Student: The target is 8-oxo-dGTP diphosphatase from a Magnetococcales bacterium: MNRPVVVVAAAWIEDDAGRTLLSQRRPGDSFGMHWEFPGGKLLADETPEAALIRELQEELGITVEDPQPWSFVSHGYETFHLLMLVFHCTRFTGLPEAREVHRFGWFDLEEMTRLEFPPADLPLLSRMIKEKKGSRLGGNDGGWSPGF

The starting binder is: MEEEEEEEELEEELEEMLKILAKTVKAIIKSFSPEQAKRLIKILLRFVRGDIENIEEEIEEIQ

Predicted structure:
Amino acid sequence: MNRPVVVVAAAWIEDDAGRTLLSQRRPGDSFGMHWEFPGGKLLADETPEAALIRELQEELGITVEDPQPWSFVSHGYETFHLLMLVFHCTRFTGLPEAREVHRFGWFDLEEMTRLEFPPADLPLLSRMIKEKKGSRLGGNDGGWSPGF
Amino acid sequence: MEEEEEEEELEEELEEMLKILAKTVKAIIKSFSPEQAKRLIKILLRFVRGDIENIEEEIEEIQ
């Protein structure tokens, strides 16, 4: 018997300072109180972009603009297979509010390494670390130059 | 010596990515109608491009 595939759209949302917006799952949910990249399940016949925009409005009260495909997660749980389609988003309107999440916060990369994430989200953190290390050329000179 | 280790790591990374992608596509085909599966696979491939570009950059650095 094949496990059903659950398709989720999620976002790596960055502000101008390079911090990431994360939401915290509510107590009592699967992985309650864990932090995660915000998003949610696709509805029937919904595009991933539409699902992302709808879910972020519902959860946080923001509207992302021009989301860019970035990465995916394929993770087998006991009763279903998760396919998470992750967008990178640097443009949005609205001020975040904790509407359907326990909390939200803006975190720099070091702060993120101390947060508890569901197993499916860990590969995303690893890739984000890799990309930010590549773009932090310049080290201790007090300057930041774009690299790749 | 270090270049050979980097090439082996890159080959393993590519093999693991292809293995994950193949399993994901197989799961999609089994769980969705043919029309929905084709649509979802096209969508999925848009997200794989970033991983492919990273691998391409690593290959160029070995040269």

Where do they meet?

Tutor: The binder's two helices cover target strands carrying Val5, Pro69, Phe72, Leu83, Leu85 and Phe87, bordered by charged helical residues such as Glu49, Arg127 and Lys130. All structures and outcomes here are computed, with no experimental support.

Student: The first step is F47Y. In the binder's second helix, Phe47 rests against target Pro69, Ser71, Leu85, Val86 and Phe87. What happens?

Tutor: A large predicted loss. Tyrosine trades target Phe87 for Trp70 and Phe72, and the binder shifts. The added hydroxyl probably doesn't fit this largely nonpolar pocket.

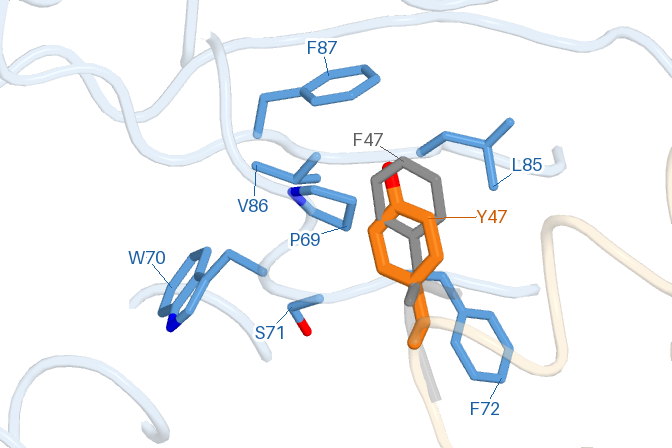
F47Y beside target Pro69, Leu85 and Phe87, with the old side chain gray, the new orange and target residues blue. The close-ups each come from a single predicted structure, whose polar contacts are dashed; the text goes by what most predictions agree on, which may be fewer bonds.

Student: What about E13I+I20L+F32M+N54R? In the first helix, Glu13 pairs with target Lys130 and Ile20 touches target Phe72. Loop residue Phe32 meets target Val5, while second-helix Asn54 grazes target Lys130.

Tutor: A predicted gain makes this the current lead. In a shifted pose, Ile13 lies along target Arg127 and Lys130, Leu20 adds target Ser74, and Met32 keeps target Val5. Arg54 leans on target Trp70 and hydrogen-bonds to His88. Broader coverage may help, but no substitution earns individual credit.

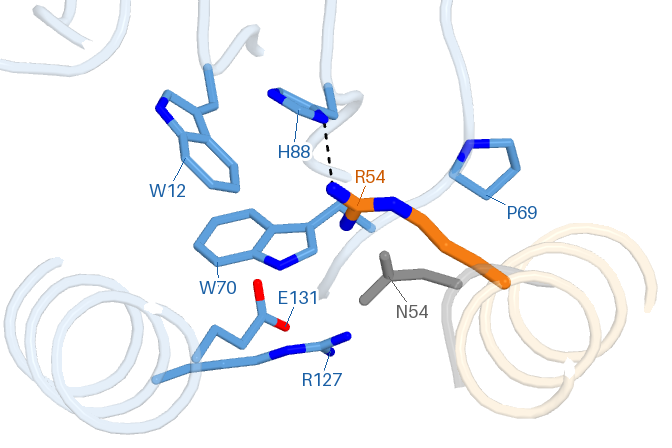
N54R near target Trp70 and His88, with the old binder overlaid on the new pose.

Student: And R39K, where second-helix Arg39 forms a salt bridge with target Asp45?

Tutor: The prediction is essentially unchanged, so the lead stays. Lysine hardly reaches target Asp45, suggesting the bridge contributes little.

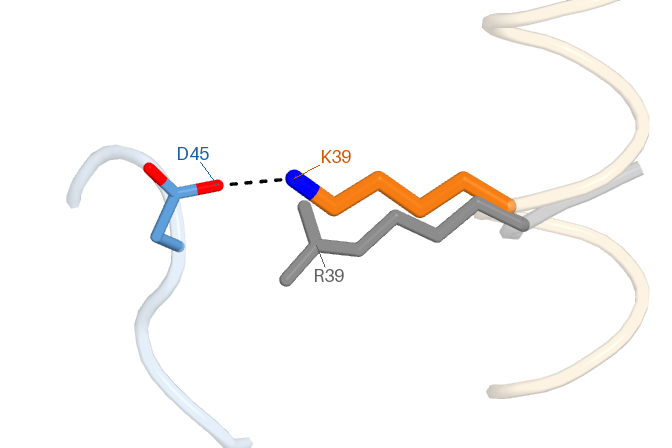
R39K beside target Asp45.

Student: Next is L20M+K30N+R46F+F47Y. Leu20 touches target Phe72 and Ser74, Lys30 makes a backbone hydrogen bond with target Asn2, Arg46 pairs with target Glu49, and Phe47 fills its pocket.

Tutor: This is expected to be a much weaker binder. Its placement is too uncertain to read contacts. F47Y is a plausible culprit, given its effect alone.

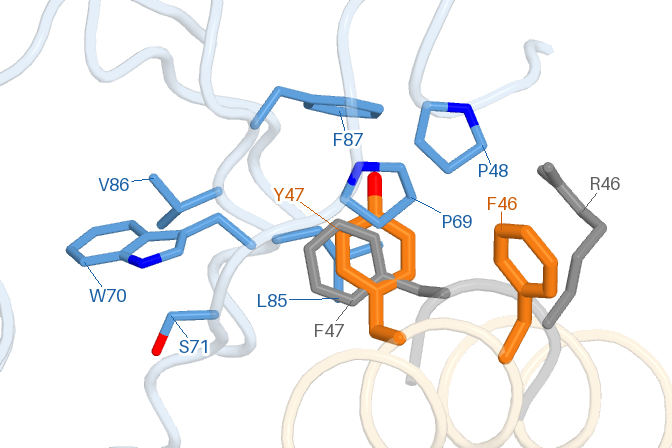
F47Y and R46F near target Pro48, Pro69 and Leu85.

Student: How about E5P+L20I+I43N+V48H? Glu5 has no stable partner, Leu20 and second-helix Val48 share target Phe72, and Ile43 meets target Pro48.

Tutor: It comes out as a predicted loss. The pose moves, Ile20 lacks the target Ser74 contact, and His48 leaves target Phe72, just brushing Trp70. Asn43 still meets target Pro48. Polar replacements may weaken the packing, and Pro5, still without a partner, could disturb its helix.

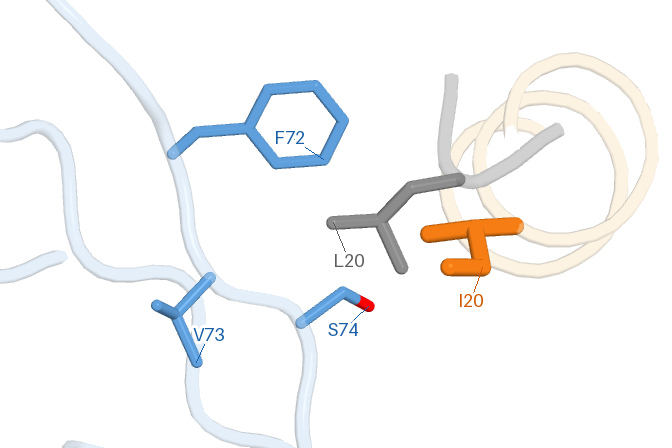
L20I beside target Phe72, Val73 and Ser74.

Student: First-helix Ile28 only grazes target Leu83. What does I28Y do?

Tutor: It brings a large predicted loss. Tyr28 reaches target Val5 and Leu83, but binder Thr24 loses its hydrogen bond to target Ser74, and binder Val48 leaves target Phe72. The ring seems to gain contact at the expense of existing ones.

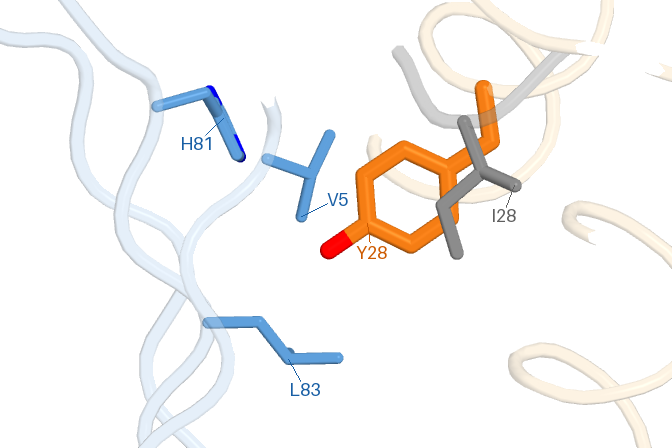
I28Y among target Val5, His81 and Leu83.

Student: Take E6T+S31F+D51W. In the first helix, Glu6 touches target Gly134 and Ser31 skims target Asn2, Arg3 and Val5. Second-helix Asp51 meets target Trp70 and pairs with Arg127.

Tutor: Expect a much weaker binder. Thr6 loses contact, Phe31 lies against target Arg3 and Val5, and Trp51 meets target Pro69 and Trp70, bonding to the latter's backbone. Binder Ile13 loses both partners as the pose moves, perhaps because the rings need too much room.

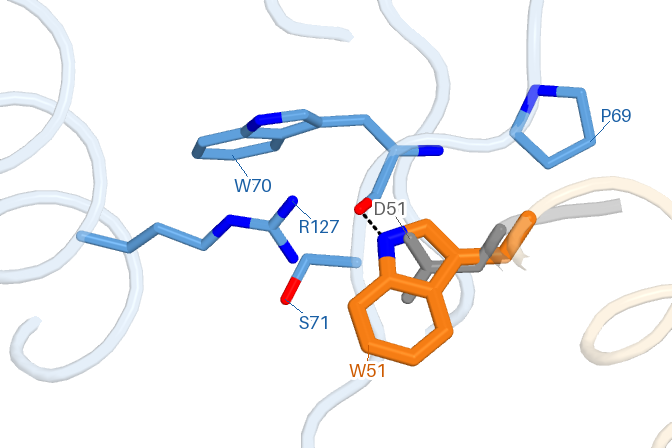
D51W near target Pro69, Trp70 and Arg127.

Student: And D51A, changing that same partner of target Trp70 and Arg127?

Tutor: That is a predicted gain, and the new lead. Despite losing the salt bridge, Ala51 nestles against target Pro69 and Trp70. Binder Leu44 gains target Leu83, and binder Arg54 pairs with target Glu131. A small, helix-favoring methyl group probably suits this spot better than a carboxylate.

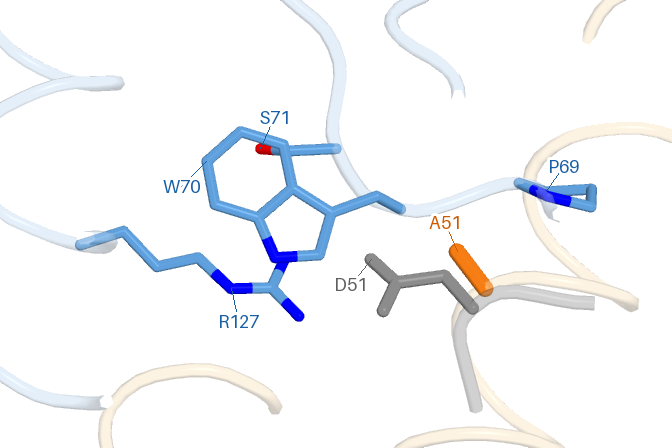
D51A beside target Pro69, Trp70 and Arg127.

Student: Then M17A+L20D+R46Y+R54M? First-helix Met17 and Leu20 cover target Phe72, Arg46 now barely reaches target Glu49, and Arg54 engages target Trp70, His88 and Glu131.

Tutor: The predicted loss is large, with no reliable placement. Putting a charge beside target Phe72 and removing Arg54's polar bonds could both cost, but their effects can't be separated.

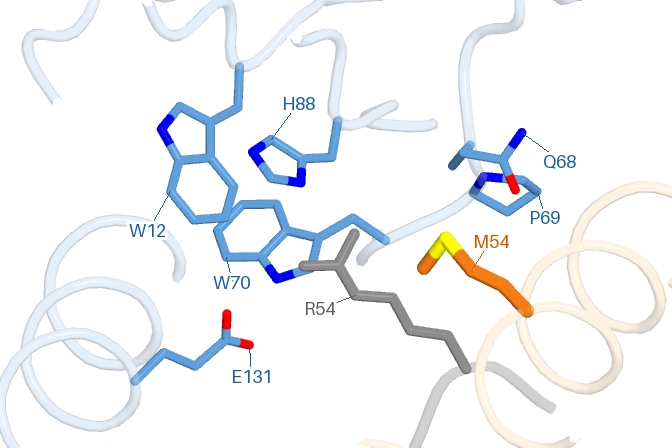
R54M near target Trp70, His88 and Glu131, with the variant overlaid on the earlier pose.

Student: What about E6F? Glu6 now just brushes target Gly134.

Tutor: Predicted binding holds level, and the lead stays. Phe6 rests on target Gly134, but this peripheral contact apparently offers little.

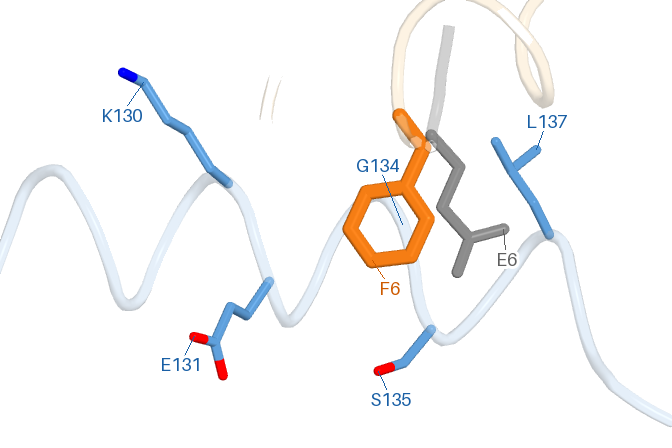
E6F near target Lys130, Glu131 and Gly134.

Student: Consider M17A+G50A+A51N. Met17 touches target Phe72, second-helix Gly50 grazes target Pro69, and Ala51 meets target Pro69 and Trp70.

Tutor: This is expected to be a weaker binder. Ala50 touches target Pro69, and Asn51 hydrogen-bonds to target Arg127 and the Trp70 backbone. However, the pose shifts, and binder positions 17 and 48 both leave target Phe72. The new bonds may not repay that lost packing.

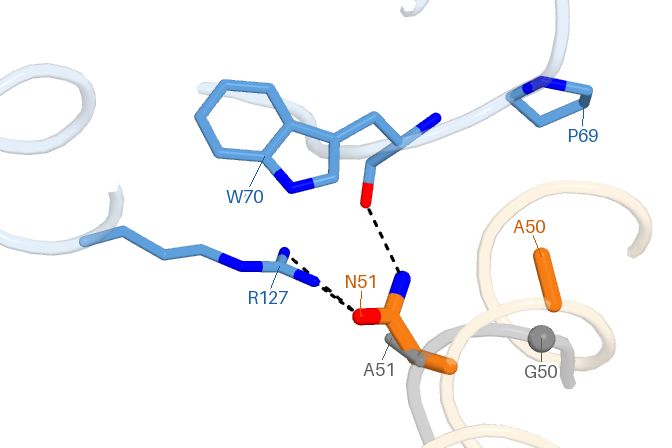
A51N and G50A near target Pro69, Trp70 and Arg127, with the old binder overlaid on the new pose.

Student: And I13K+L20Y+R46H? Ile13 lies on target Arg127, Leu20 on target Phe72 and Ser74, and Arg46 skims target Glu49.

Tutor: The result is a predicted loss. Lys13 moves to target Ser145 and Pro146, and His46 hydrogen-bonds to target Glu49. Tyr20 touches target Phe72, Val73 and Phe148 and bonds to the Ser74 backbone. The rearrangement may be the cost, since binder Thr24 loses its hydrogen bond and binder Leu40 leaves target Leu83.

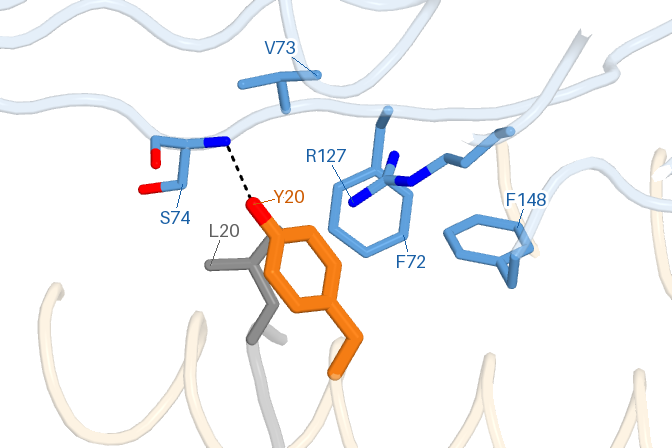
L20Y among target Phe72, Ser74 and Phe148.

Student: What of M1Y+M17Q+F47H? Terminal Met1 has no steady partner, Met17 touches target Phe72, and Phe47 occupies the pocket by target Leu85.

Tutor: No real change is predicted, so the lead stands. Tyr1 stays free, while Gln17 keeps target Phe72 and bonds to its backbone. His47 retains most pocket contacts and hydrogen-bonds to the backbone of target Ser71 and Val86. A compact polar ring seems tolerable when it finds partners.

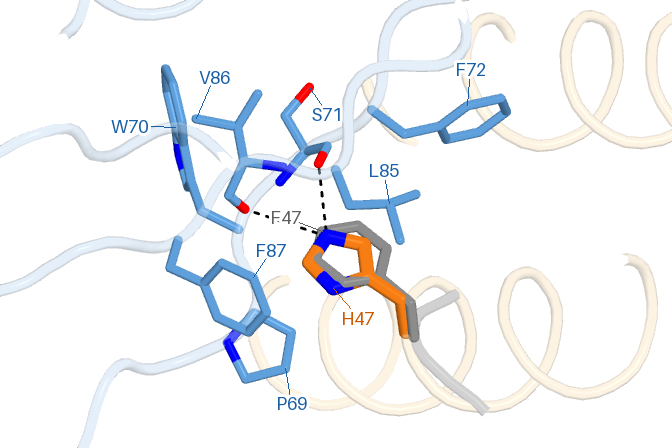
F47H among target Ser71, Leu85, Val86 and Phe87.

Student: Next, A27I+L44M+F47P+R54Y. First-helix Ala27 grazes target His81, second-helix Leu44 touches target Phe72 and Leu83, Phe47 fills its pocket, and Arg54 bonds to target His88 and Glu131.

Tutor: Here the predicted loss is large. Ile27 meets target His81 and Met44 adds target Leu85, but Pro47 abandons target Leu85, Val86 and Phe87, and Tyr54 moves to target Trp144. Proline probably underfills the pocket and distorts the helix, though it isn't tested alone.

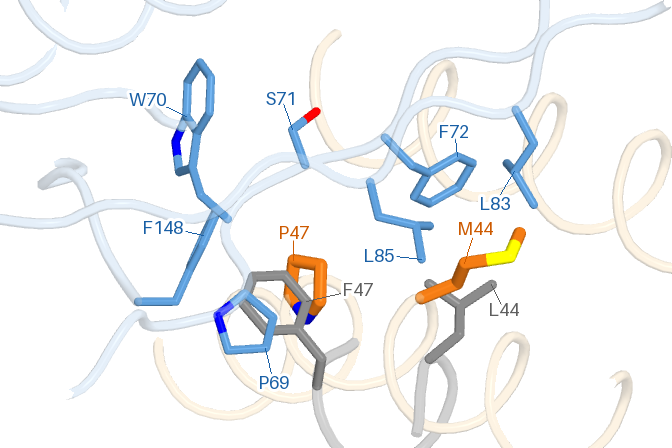
F47P and L44M near target Pro69, Phe72 and Leu85, with the old binder overlaid on the new pose.

Student: Second-helix Ile43 rests on target Pro48. How does I43F fare?

Tutor: It is expected to bind more weakly. Phe43 adds target Thr47, but binder Leu44 leaves target Leu83 and binder Ala51 leaves target Pro69. The larger ring likely nudges the helix out of place.

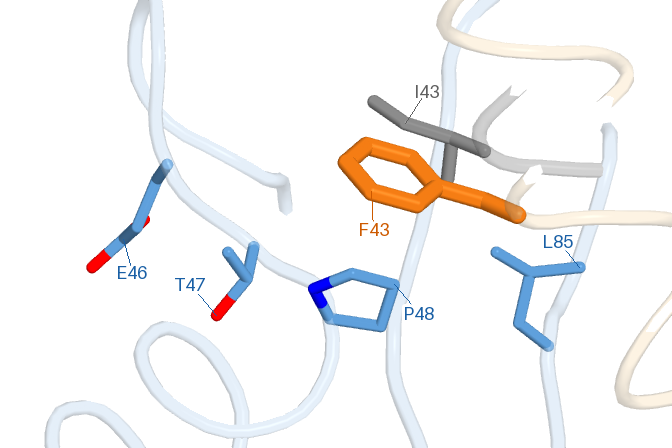
I43F beside target Thr47 and Pro48.

Student: And M17T+L21V+R39Q+R46Y? Met17 touches target Phe72, which first-helix Leu21 only brushes. Arg39 currently has no steady partner, and Arg46 skims target Glu49.

Tutor: A much weaker binder is expected. Val21 meets target Phe72 and Tyr46 meets target Pro69, while Thr17 and Gln39 hold no contact. The pose shifts, and binder Ala51 loses target Pro69. Shortening position 17 may contribute, but the contacts don't explain so large a drop.

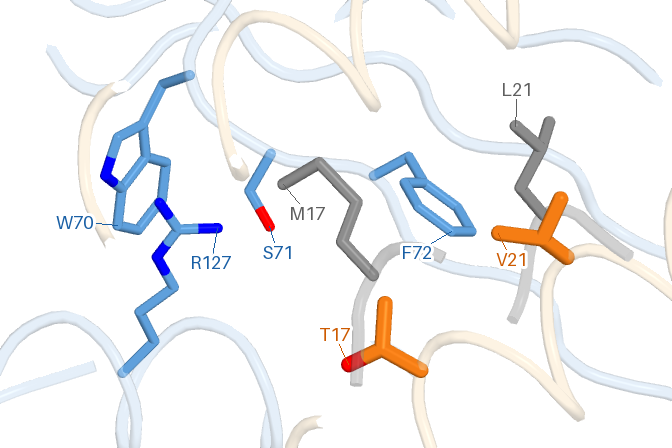
M17T and L21V near target Trp70 and Phe72.

Student: What about A27V+S31N+E58M? Ala27 grazes target His81, Ser31 skims target Asn2, Arg3 and Val5, and second-helix Glu58 sits near target Glu131.

Tutor: This predicted gain becomes the current lead. Val27 settles against target His81, Asn31 hydrogen-bonds to the backbone of target Arg3, and Met58 lies along target Glu131. Firmer edge contacts and relief of charge repulsion could each help.

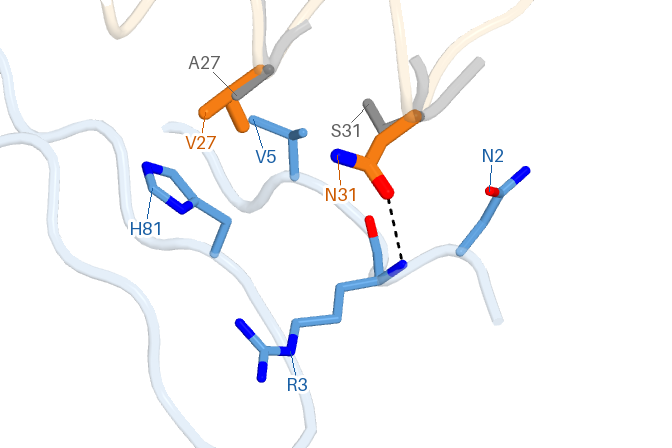
S31N and A27V near target Arg3, Val5 and His81.

Student: And L21H+N31D+R39K+A51R? Leu21 brushes target Phe72, Asn31 bonds to target Arg3, Arg39 pairs with target Asp45, and Ala51 touches target Pro69 and Trp70.

Tutor: That gives a large predicted loss. His21 meets target Phe72, but Asp31 and Lys39 lose their bonds and the pose shifts. Arg51 pairs with target Glu131 while approaching the like-charged Arg127. Bulk and repulsion there may be partly responsible.

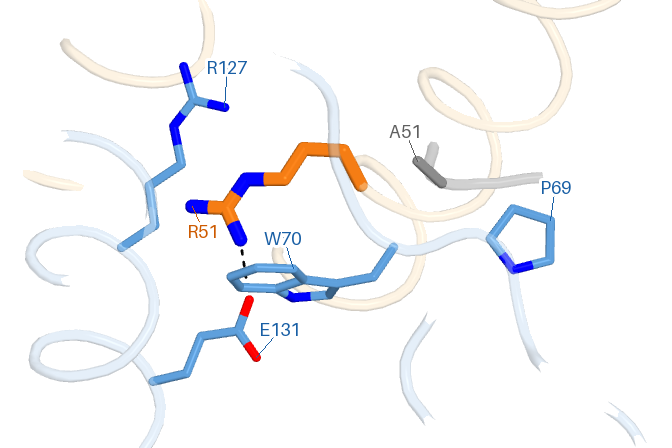
A51R among target Trp70, Arg127 and Glu131.

Student: Which design is best overall?

Tutor: The one combining E13I+I20L+F32M+N54R, D51A and A27V+S31N+E58M. Its interface is confidently modelled, and it is expected to be a much stronger binder than the start: MEEEEEEEELEEILEEMLKLLAKTVKVIIKNMSPEQAKRLIKILLRFVRGAIERIEEMIEEIQ

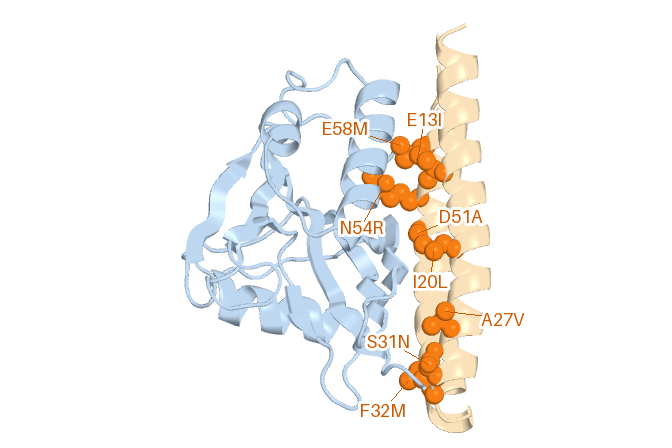
The final complex, with the target pale blue, the binder pale orange and side chains differing from the start as orange spheres.

Student: So what does this target want from a binder?

Tutor: The predictions favor a snug, mostly nonpolar core. Binder Phe47 fills the pocket by target Leu85 and Phe87, with histidine tolerated in one combination. Binder Met17, Leu20, Leu44 and Val48 surround target Phe72, Leu40 covers target Val7 and Leu83, and Thr24 hydrogen-bonds to target Ser74. Position 51 does best with alanine against target Pro69 and Trp70.

At the edges, they favor nonpolar side chains at binder positions 13, 27 and 58, with Asn31 and Arg54 supplying polar bonds, though these arrive only in groups. They disfavor tyrosine at 47 and the aromatic rings tried at 28 and 43, where new contacts displace existing ones.